# Minibinder variants against a Flexistipes DNA polymerase beta domain protein region

Target sequence: MPAAKNELTKEQILQYLREHKKELYEKYGVRKIGLFGSYARGNKSENSDIDLLLELEKPLGFAFVDLCDYLEKILNHNVDVLTPPMLQHNPELWEDVQEDIVNV

Starting binder: MDEKFISIVLKLAKKLIKKLGEDEETVDEIKKLAEKALKRSKYRQDAIIEQLEEYIEYRLNKN

Folding the sequences together gives this model.
């Protein structure tokens, strides 16, 4: 994937995630994907991590690593992943995510 | 220091072996994940802990 180097856009991220949504569901149980943070706002720096909220059918345990590696591979960028339980324990984070979230 | 994160992950890995019958190969993978995640954001580290804790709880409640 010799894709665009530093110019990964919000629209490209959404497209890549949508193209892989079936596989993400089948392999990892990902039901819903949301983009938030700097890439969702369009305020990205070249080294910003891509922030994703993932709703999972059930907890993955150690397989969560494989999911993160897979996401970083398809996006060719570092990814930070949140899950709904993390938001449940951190209402300030929930507010931040709500302001920016873009559904995939 | 990041030793707190590693300590938490090792504690959870011990539960996986003792309570859920996971093998040491699985625990080794989790340890590799934790070491790799030391270079990542707080979000990545927190997400790993949450996934391990929820997985353990999910498995224990199914039994």
């Amino acid at each position: 994937m010799p894709a665009a180097k530093n110019e990964l856009t919000k629209e490209q991220i959404l497209q890549y995630l949508r193209e892989h949504k079936k596989e993400l569901y089948e392999k990892y149980g990902v039901r819903k994907i949301g983009l938030f943070g700097s890439y969702a706002r369009g305020n990205k720096s070249e080294n910003s991590d891509i922030d994703l909220l993932l709703e999972l059918e059930k907890p993955l345990g150690f397989a969560f690593v494989d999911l993160c590696d897979y996401l970083e591979k398809i996006l060719n960028h570092n990814v930070d992943v949140l899950t709904p339980p993390m938001l449940q324990h951190n209402p300030e984070l929930w507010e931040d995510v709500q302001e920016d979230i873009v559904n995939v | 220091m990041d030793e707190k994160f590693i300590s938490i992950v090792l504690k959870l890995a011990k539960k996986l072996i003792k309570k859920l019958g996971e093998d040491e190969e699985t625990v080794d993978e989790i340890k590799k994940l934790a070491e790799k995640a030391l270079k990542r954001s707080k979000y990545r580290q927190d997400a790993i802990i949450e996934q391990l804790e929820e997985y353990i709880e999910y498995r224990l409640n199914k039994n």

Every structure and outcome here is a computed prediction, and none rests on a binding measurement.

## 1. R40T

Engineered into the starting binder, R40T is predicted to preserve binding. In a binder loop, R40 forms a salt bridge with target E72 and a hydrogen bond to target N78. The short, neutral threonine keeps neither, and binder E54 also leaves target P85. R40 may be dispensable because binder R44 pairs with E72 too. The starting binder remains the parent, meaning the best design so far, on which the next variant is built.

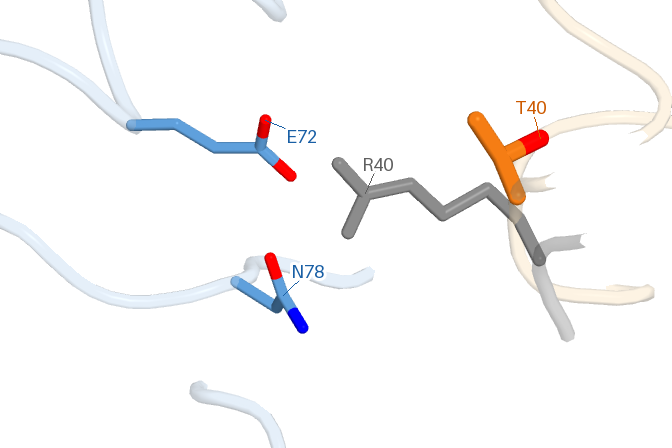
R40T beside target E72 and N78, with the old side chain gray, the new one orange and target residues blue. In every panel, a dashed line is a polar contact in that particular model; a bond that most other predictions lack is treated as absent in the text.

## 2. E22D, A47K

With E22D and A47K, the binder is expected to grip the target worse. It no longer settles into a reliable pose. Loop residue E22 has no lasting target contact in the parent, whereas A47, on helix 3, lies against target F64 and M86. A long, charged lysine plausibly suits that hydrophobic spot poorly, though the swaps are not separated. Neither is kept.

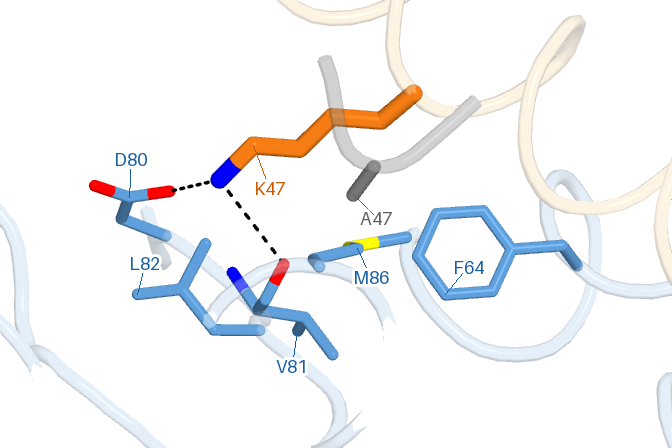
A47K with target F64, D80, V81, L82 and M86.

## 3. I30A

Here's what I30A does to the binder: it raises predicted affinity. This helix 2 position touches target F62 as either isoleucine or alanine. With alanine, binder V9 also reaches F62, and binder Y55 meets target L60. The smaller side chain may let the aromatic ring sit deeper between the binder's helices. This variant becomes the parent.

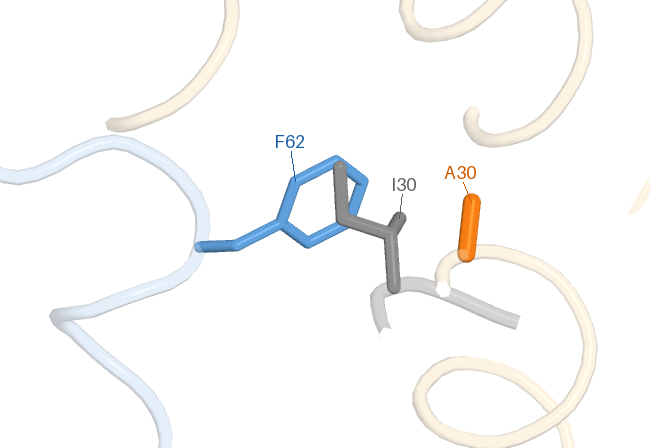
I30A next to target F62.

## 4. Q51Y, Y58S

Introduced together, Q51Y and Y58S sharply loosen predicted binding. On the parent's helix 3, Q51 hydrogen-bonds to the backbone of target L60 and rests against target F64, while Y58 covers target K58 and P59. The variant has no dependable pose. Tyrosine may be too bulky to replace the glutamine, and serine offers little packing surface, so either could be responsible. Both are dropped.

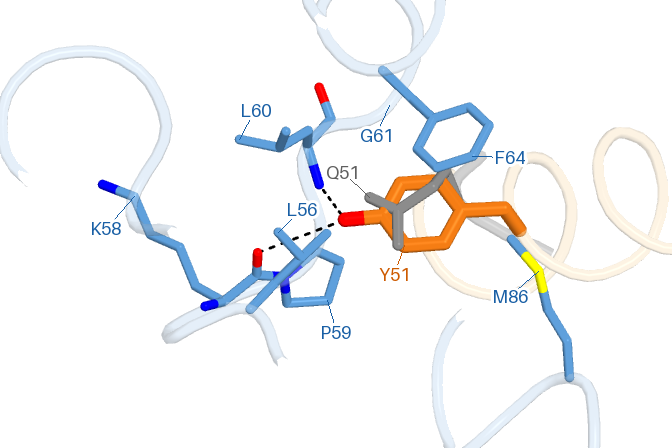
Q51Y with target L56, K58, P59, L60, G61, F64 and M86.

## 5. L16T, A30E

With L16T and A30E, the modelled grip on the target weakens. L16, on helix 1, and A30 both touch target F62. Threonine loses that contact and glutamate only grazes the ring, suggesting that polar groups make a poor lining here. Binder Q51 gains target G61, but the binder's K36, R40 and Y55 lose their links to target D69, N78 and L60, respectively. The parent stands.

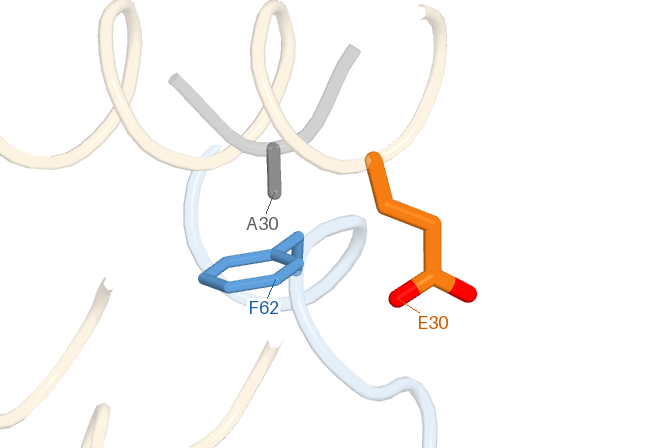
A30E near target F62, with the old binder laid onto the new pose.

## 6. V9I, A47L

The V9I and A47L pair lowers predicted affinity. On helix 1, isoleucine loses the contact V9 makes with target F62. L47 keeps target F64 and M86 and adds V81 and L82. More contact need not mean a better fit: leucine may crowd this spot, or the change at position 9 may carry the cost. Neither swap goes forward.

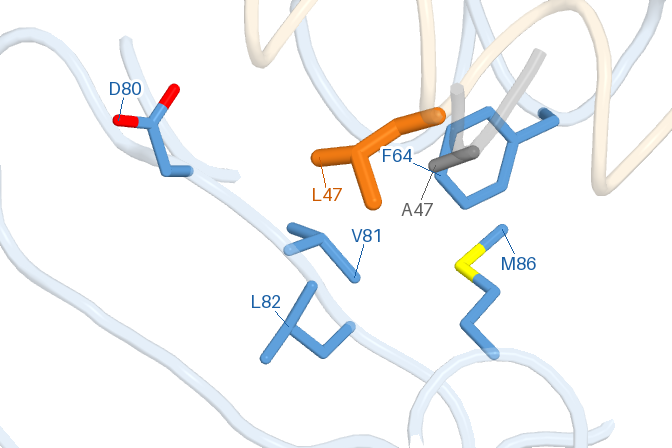
A47L among target F64, D80, V81, L82 and M86.

## 7. A13L, R40E, A47Q

Engineered into the parent, A13L, R40E and A47Q greatly loosen predicted binding. No trustworthy pose emerges, so explanations rest on the parent's contacts. Leucine adds bulk where helix 1 meets target F62, glutamate puts a like charge near target E72, and glutamine brings a larger, polar group to target F64 and M86. Any of these could hurt, and all are discarded.

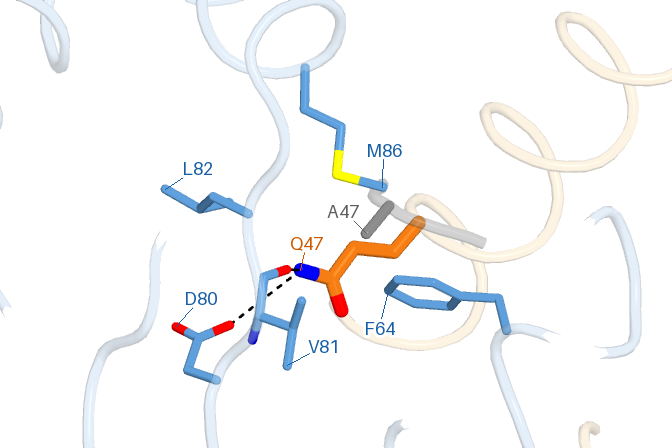
A47Q with target F64, D80, V81, L82 and M86.

## 8. L52Q

With L52Q, the binder is predicted to hold the target less well. Leucine and glutamine at this helix 3 position both touch target G61 and F62, so the contacts alone do not explain the loss. A likely cause is the cost of burying a polar amide against a nonpolar ring. L52 stays.

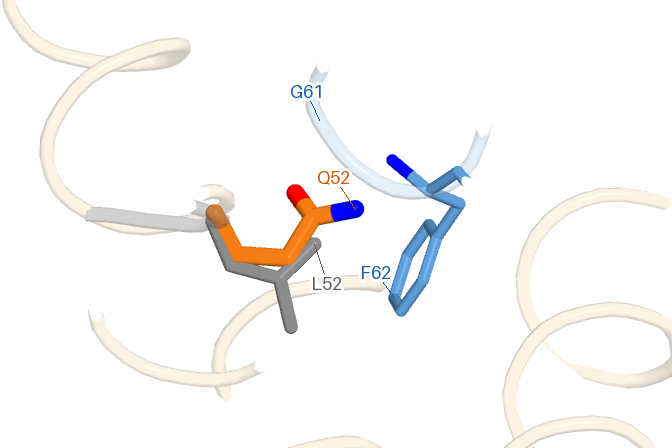
L52Q beside target G61 and F62.

## 9. A30F, E50D

Here's the effect of A30F and E50D: predicted affinity falls. F30 still touches target F62, but binder V9, L16 and L52 all lose it, as though the new ring keeps it from nestling in. On helix 3, E50 lies along target P85 and M86, whereas the shorter aspartate only brushes P85. Both swaps may contribute, and neither is kept.

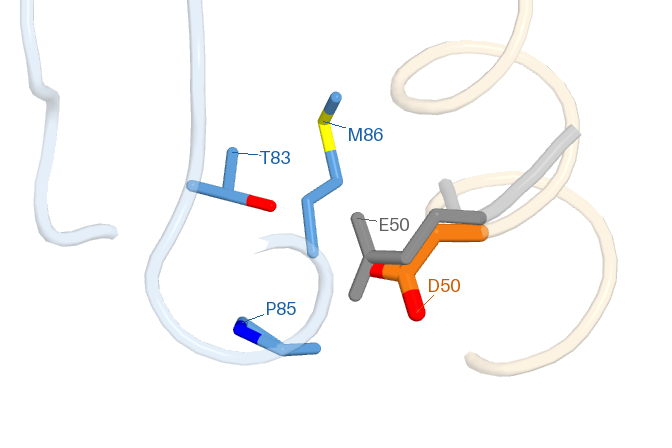
E50D near target T83, P85 and M86.

## 10. L16M, E54G

Built into the parent, L16M and E54G tighten predicted binding. Methionine retains leucine's contact with target F62, and its flexible chain may mould better to the ring. On helix 3, glycine gives up E54's packing against target P59 and P85, leaving only a faint touch on P59. Removing a charged group from beside the prolines may help, but neither swap is isolated. Both enter the new parent.

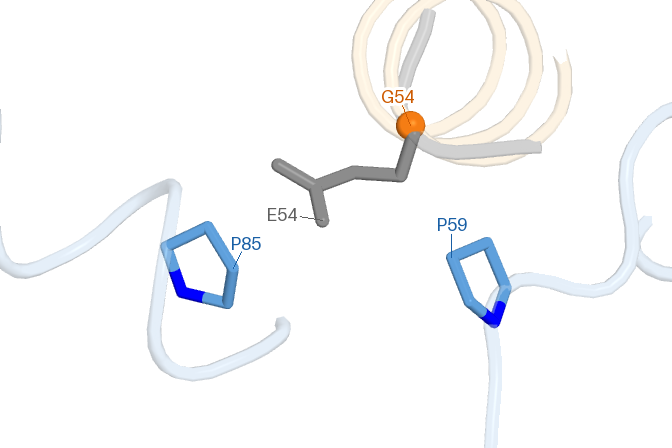
E54G with target P59 and P85.

## 11. A30V

With A30V, the binder's predicted grip is much worse. Valine touches target F62 just as alanine does, and the contacts do not account for so large a drop. A branched side chain may intrude on space the ring needs, which would fit the earlier gain from replacing isoleucine. A30 is retained.

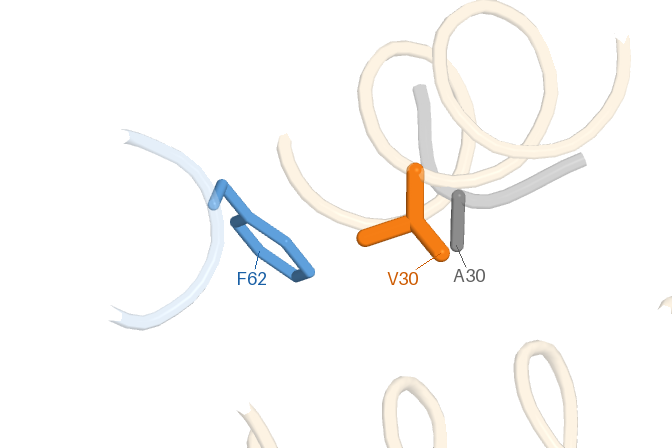
A30V next to target F62.

## 12. Y43L, Q51T, Y55R

Together, Y43L, Q51T and Y55R lower predicted affinity steeply. All sit on helix 3. L43 keeps target L82 but loses L93, and R55 keeps target P59 and G61 but loses L60. T51 preserves the hydrogen bond to the target's L60 backbone and adds one to G61. The lost aromatic surface may outweigh that addition, though the cost cannot be assigned to one swap. The parent is unchanged.

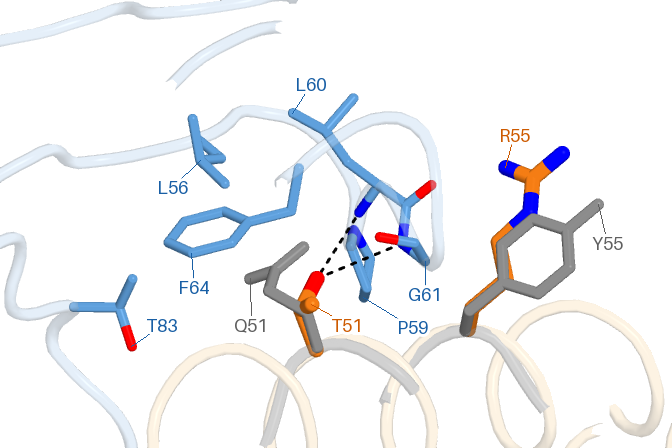
Q51T and Y55R with target L56, P59, L60, G61, F64 and T83.

## 13. E35K, R40K

Engineered into the parent, E35K and R40K leave predicted binding about the same. Position 35, on helix 2, makes no persistent target contact with either charge. K40 maintains the salt bridge to target E72 but gives up N78, while binder A13 gains target F62. Lysine seems an adequate substitute for arginine here, but the swaps are not adopted.

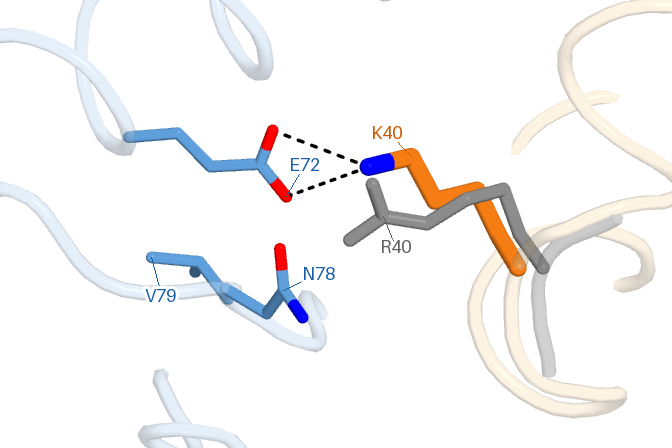
R40K near target E72, N78 and V79.

## 14. R40K, Y43F, I48F

With R40K, Y43F and I48F, the binder is expected to grip about as well as the parent. The interface nonetheless rearranges. K40 bridges target D69 as well as E72, and F43 moves from target L82 and L93 to F64, V65 and C68. On helix 3, F48 adds target F62 to isoleucine's partners, F64 and V65.

Binder T26 and K42 gain target F62 and D49, respectively. Binder S41 switches its hydrogen bond from target D80 to N78, and binder R44 loses target C68 and E72. Gains and losses may cancel, and the parent stays.

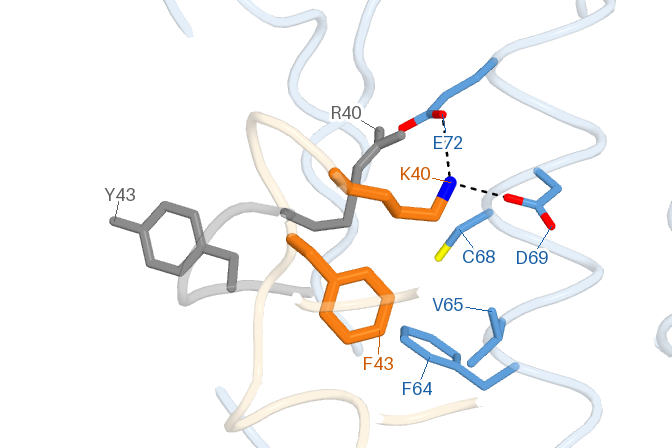
Y43F and R40K with target F64, V65, C68, D69 and E72, the old binder laid onto the new pose.

## 15. I48F, N63Q

Here's what I48F and N63Q do: they raise predicted affinity greatly. F48 again spans target F62, F64 and V65. Binder T26 and E29 gain F62 and binder K36 gains V65, while binder Y55 leaves target P59. Position 63, at the binder's C-terminus, stays clear of the target before and after. Aromatic packing by F48 is therefore the likelier cause, although it is never tested alone, and its companions in variant 14 may have masked a benefit. Both swaps join the parent.

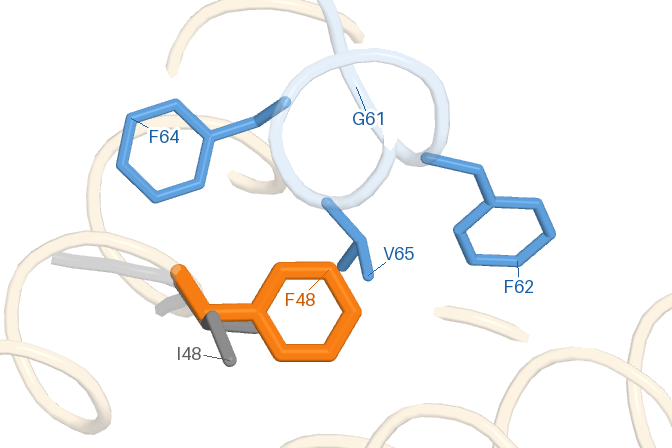
I48F among target G61, F62, F64 and V65.

## 16. L52V, G54I

Added to the parent, L52V and G54I severely loosen predicted binding. V52 still touches target G61 and F62. I54 reaches target P59 and P85, and binder Y55 regains P59, but binder R44 loses target V81 and binder E50 loses its hydrogen bond to target T83. Valine may fill its space less well, or isoleucine may prop helix 3 out of position. Both are rejected.

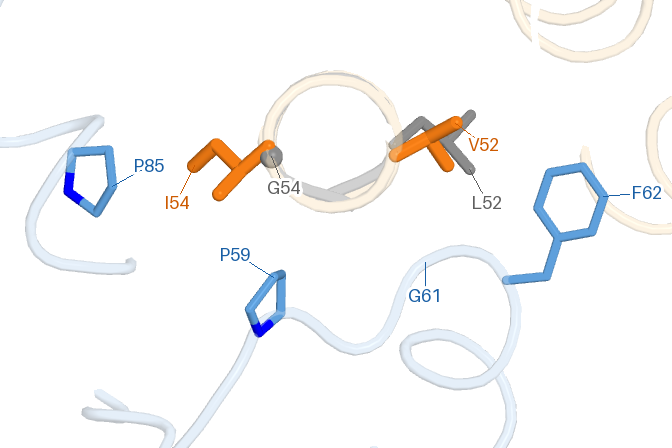
L52V and G54I with target P59, G61, F62 and P85.

## 17. E29R, D46S, A47I

With E29R, D46S and A47I, the computed grip is far weaker. Position 29, on helix 2, still touches target F62, and position 46, on helix 3, still skims target M86. I47 extends alanine's contacts to target V81, L82 and T83, while binder R44 loses target D80 and V81 and binder F48 loses target F64. Isoleucine may act as a wedge, though the other swaps could contribute. None is carried forward.

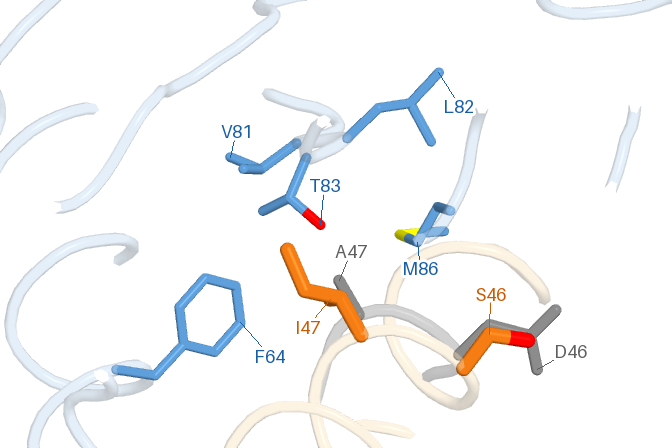
A47I and D46S with target F64, V81, L82, T83 and M86.

## 18. A37V, Y43M, N61A

The combination of A37V, Y43M and N61A raises predicted affinity. On helix 2, V37 makes a light new contact with target V65. M43 keeps target L82 and trades L93 for D80 and V81, perhaps because its flexible chain can follow that strand. Position 61, on helix 3, remains off the interface. Binder R40 regains its hydrogen bond to target N78, and binder R44 loses V81. The credit cannot be divided, and all three swaps are kept.

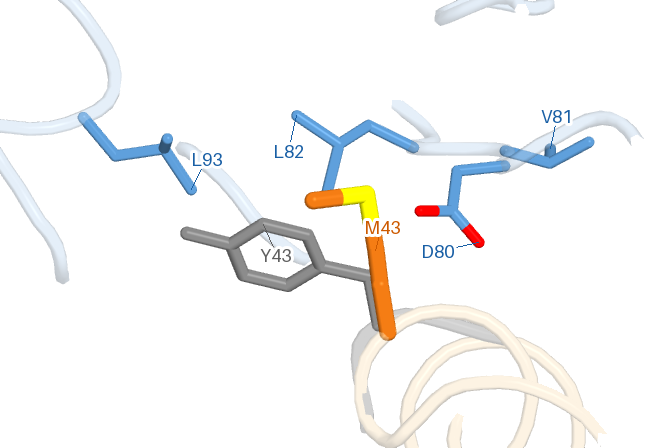
Y43M with target D80, V81, L82 and L93.

## Resulting design

Variant 18 is the best overall, with a confidently modelled interface and far better predicted binding than the start. It carries L16M, I30A, A37V, Y43M, I48F, E54G, N61A and N63Q.

Final sequence: MDEKFISIVLKLAKKMIKKLGEDEETVDEAKKLAEKVLKRSKMRQDAFIEQLEGYIEYRLAKQ

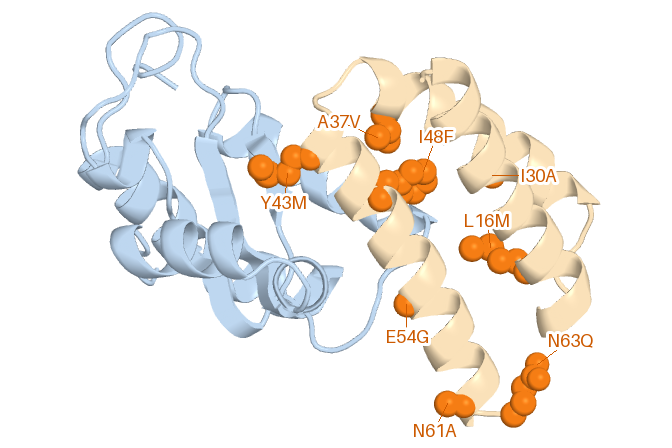
The whole final complex, with the target pale blue, the binder pale orange and side chains that differ from the start as orange spheres.

## What the predictions favor

The predictions favor a roomy, largely hydrophobic cradle for target F62, formed by binder M16, T26, E29, A30, L33, F48 and L52. Single swaps give the clearest guidance: alanine beats isoleucine and valine at 30, and leucine beats glutamine at 52. Phenylalanine at 48 accompanies the largest predicted gain.

Along binder helix 3, the favored pattern is methionine at 43 against target D80 to L82, alanine at 47 against target F64 and M86, and glycine at 54. Every variant that enlarges position 47 fares worse, though each carries other swaps. Binder Q51, Y55 and Y58 line the target's K58 to G61 loop and are best retained, on similarly combined evidence.

At the polar edge, basic K36 and R44 on the binder pair with target D69 and E72, while binder S41 and E50 hydrogen-bond to target D80 and T83. Binder position 40 tolerates threonine or lysine, but glutamate is suspect. Above all, the predictions argue against bulk at 30 and 47, polar replacements at 16 and 52, and choosing a side chain simply because it touches more of the target.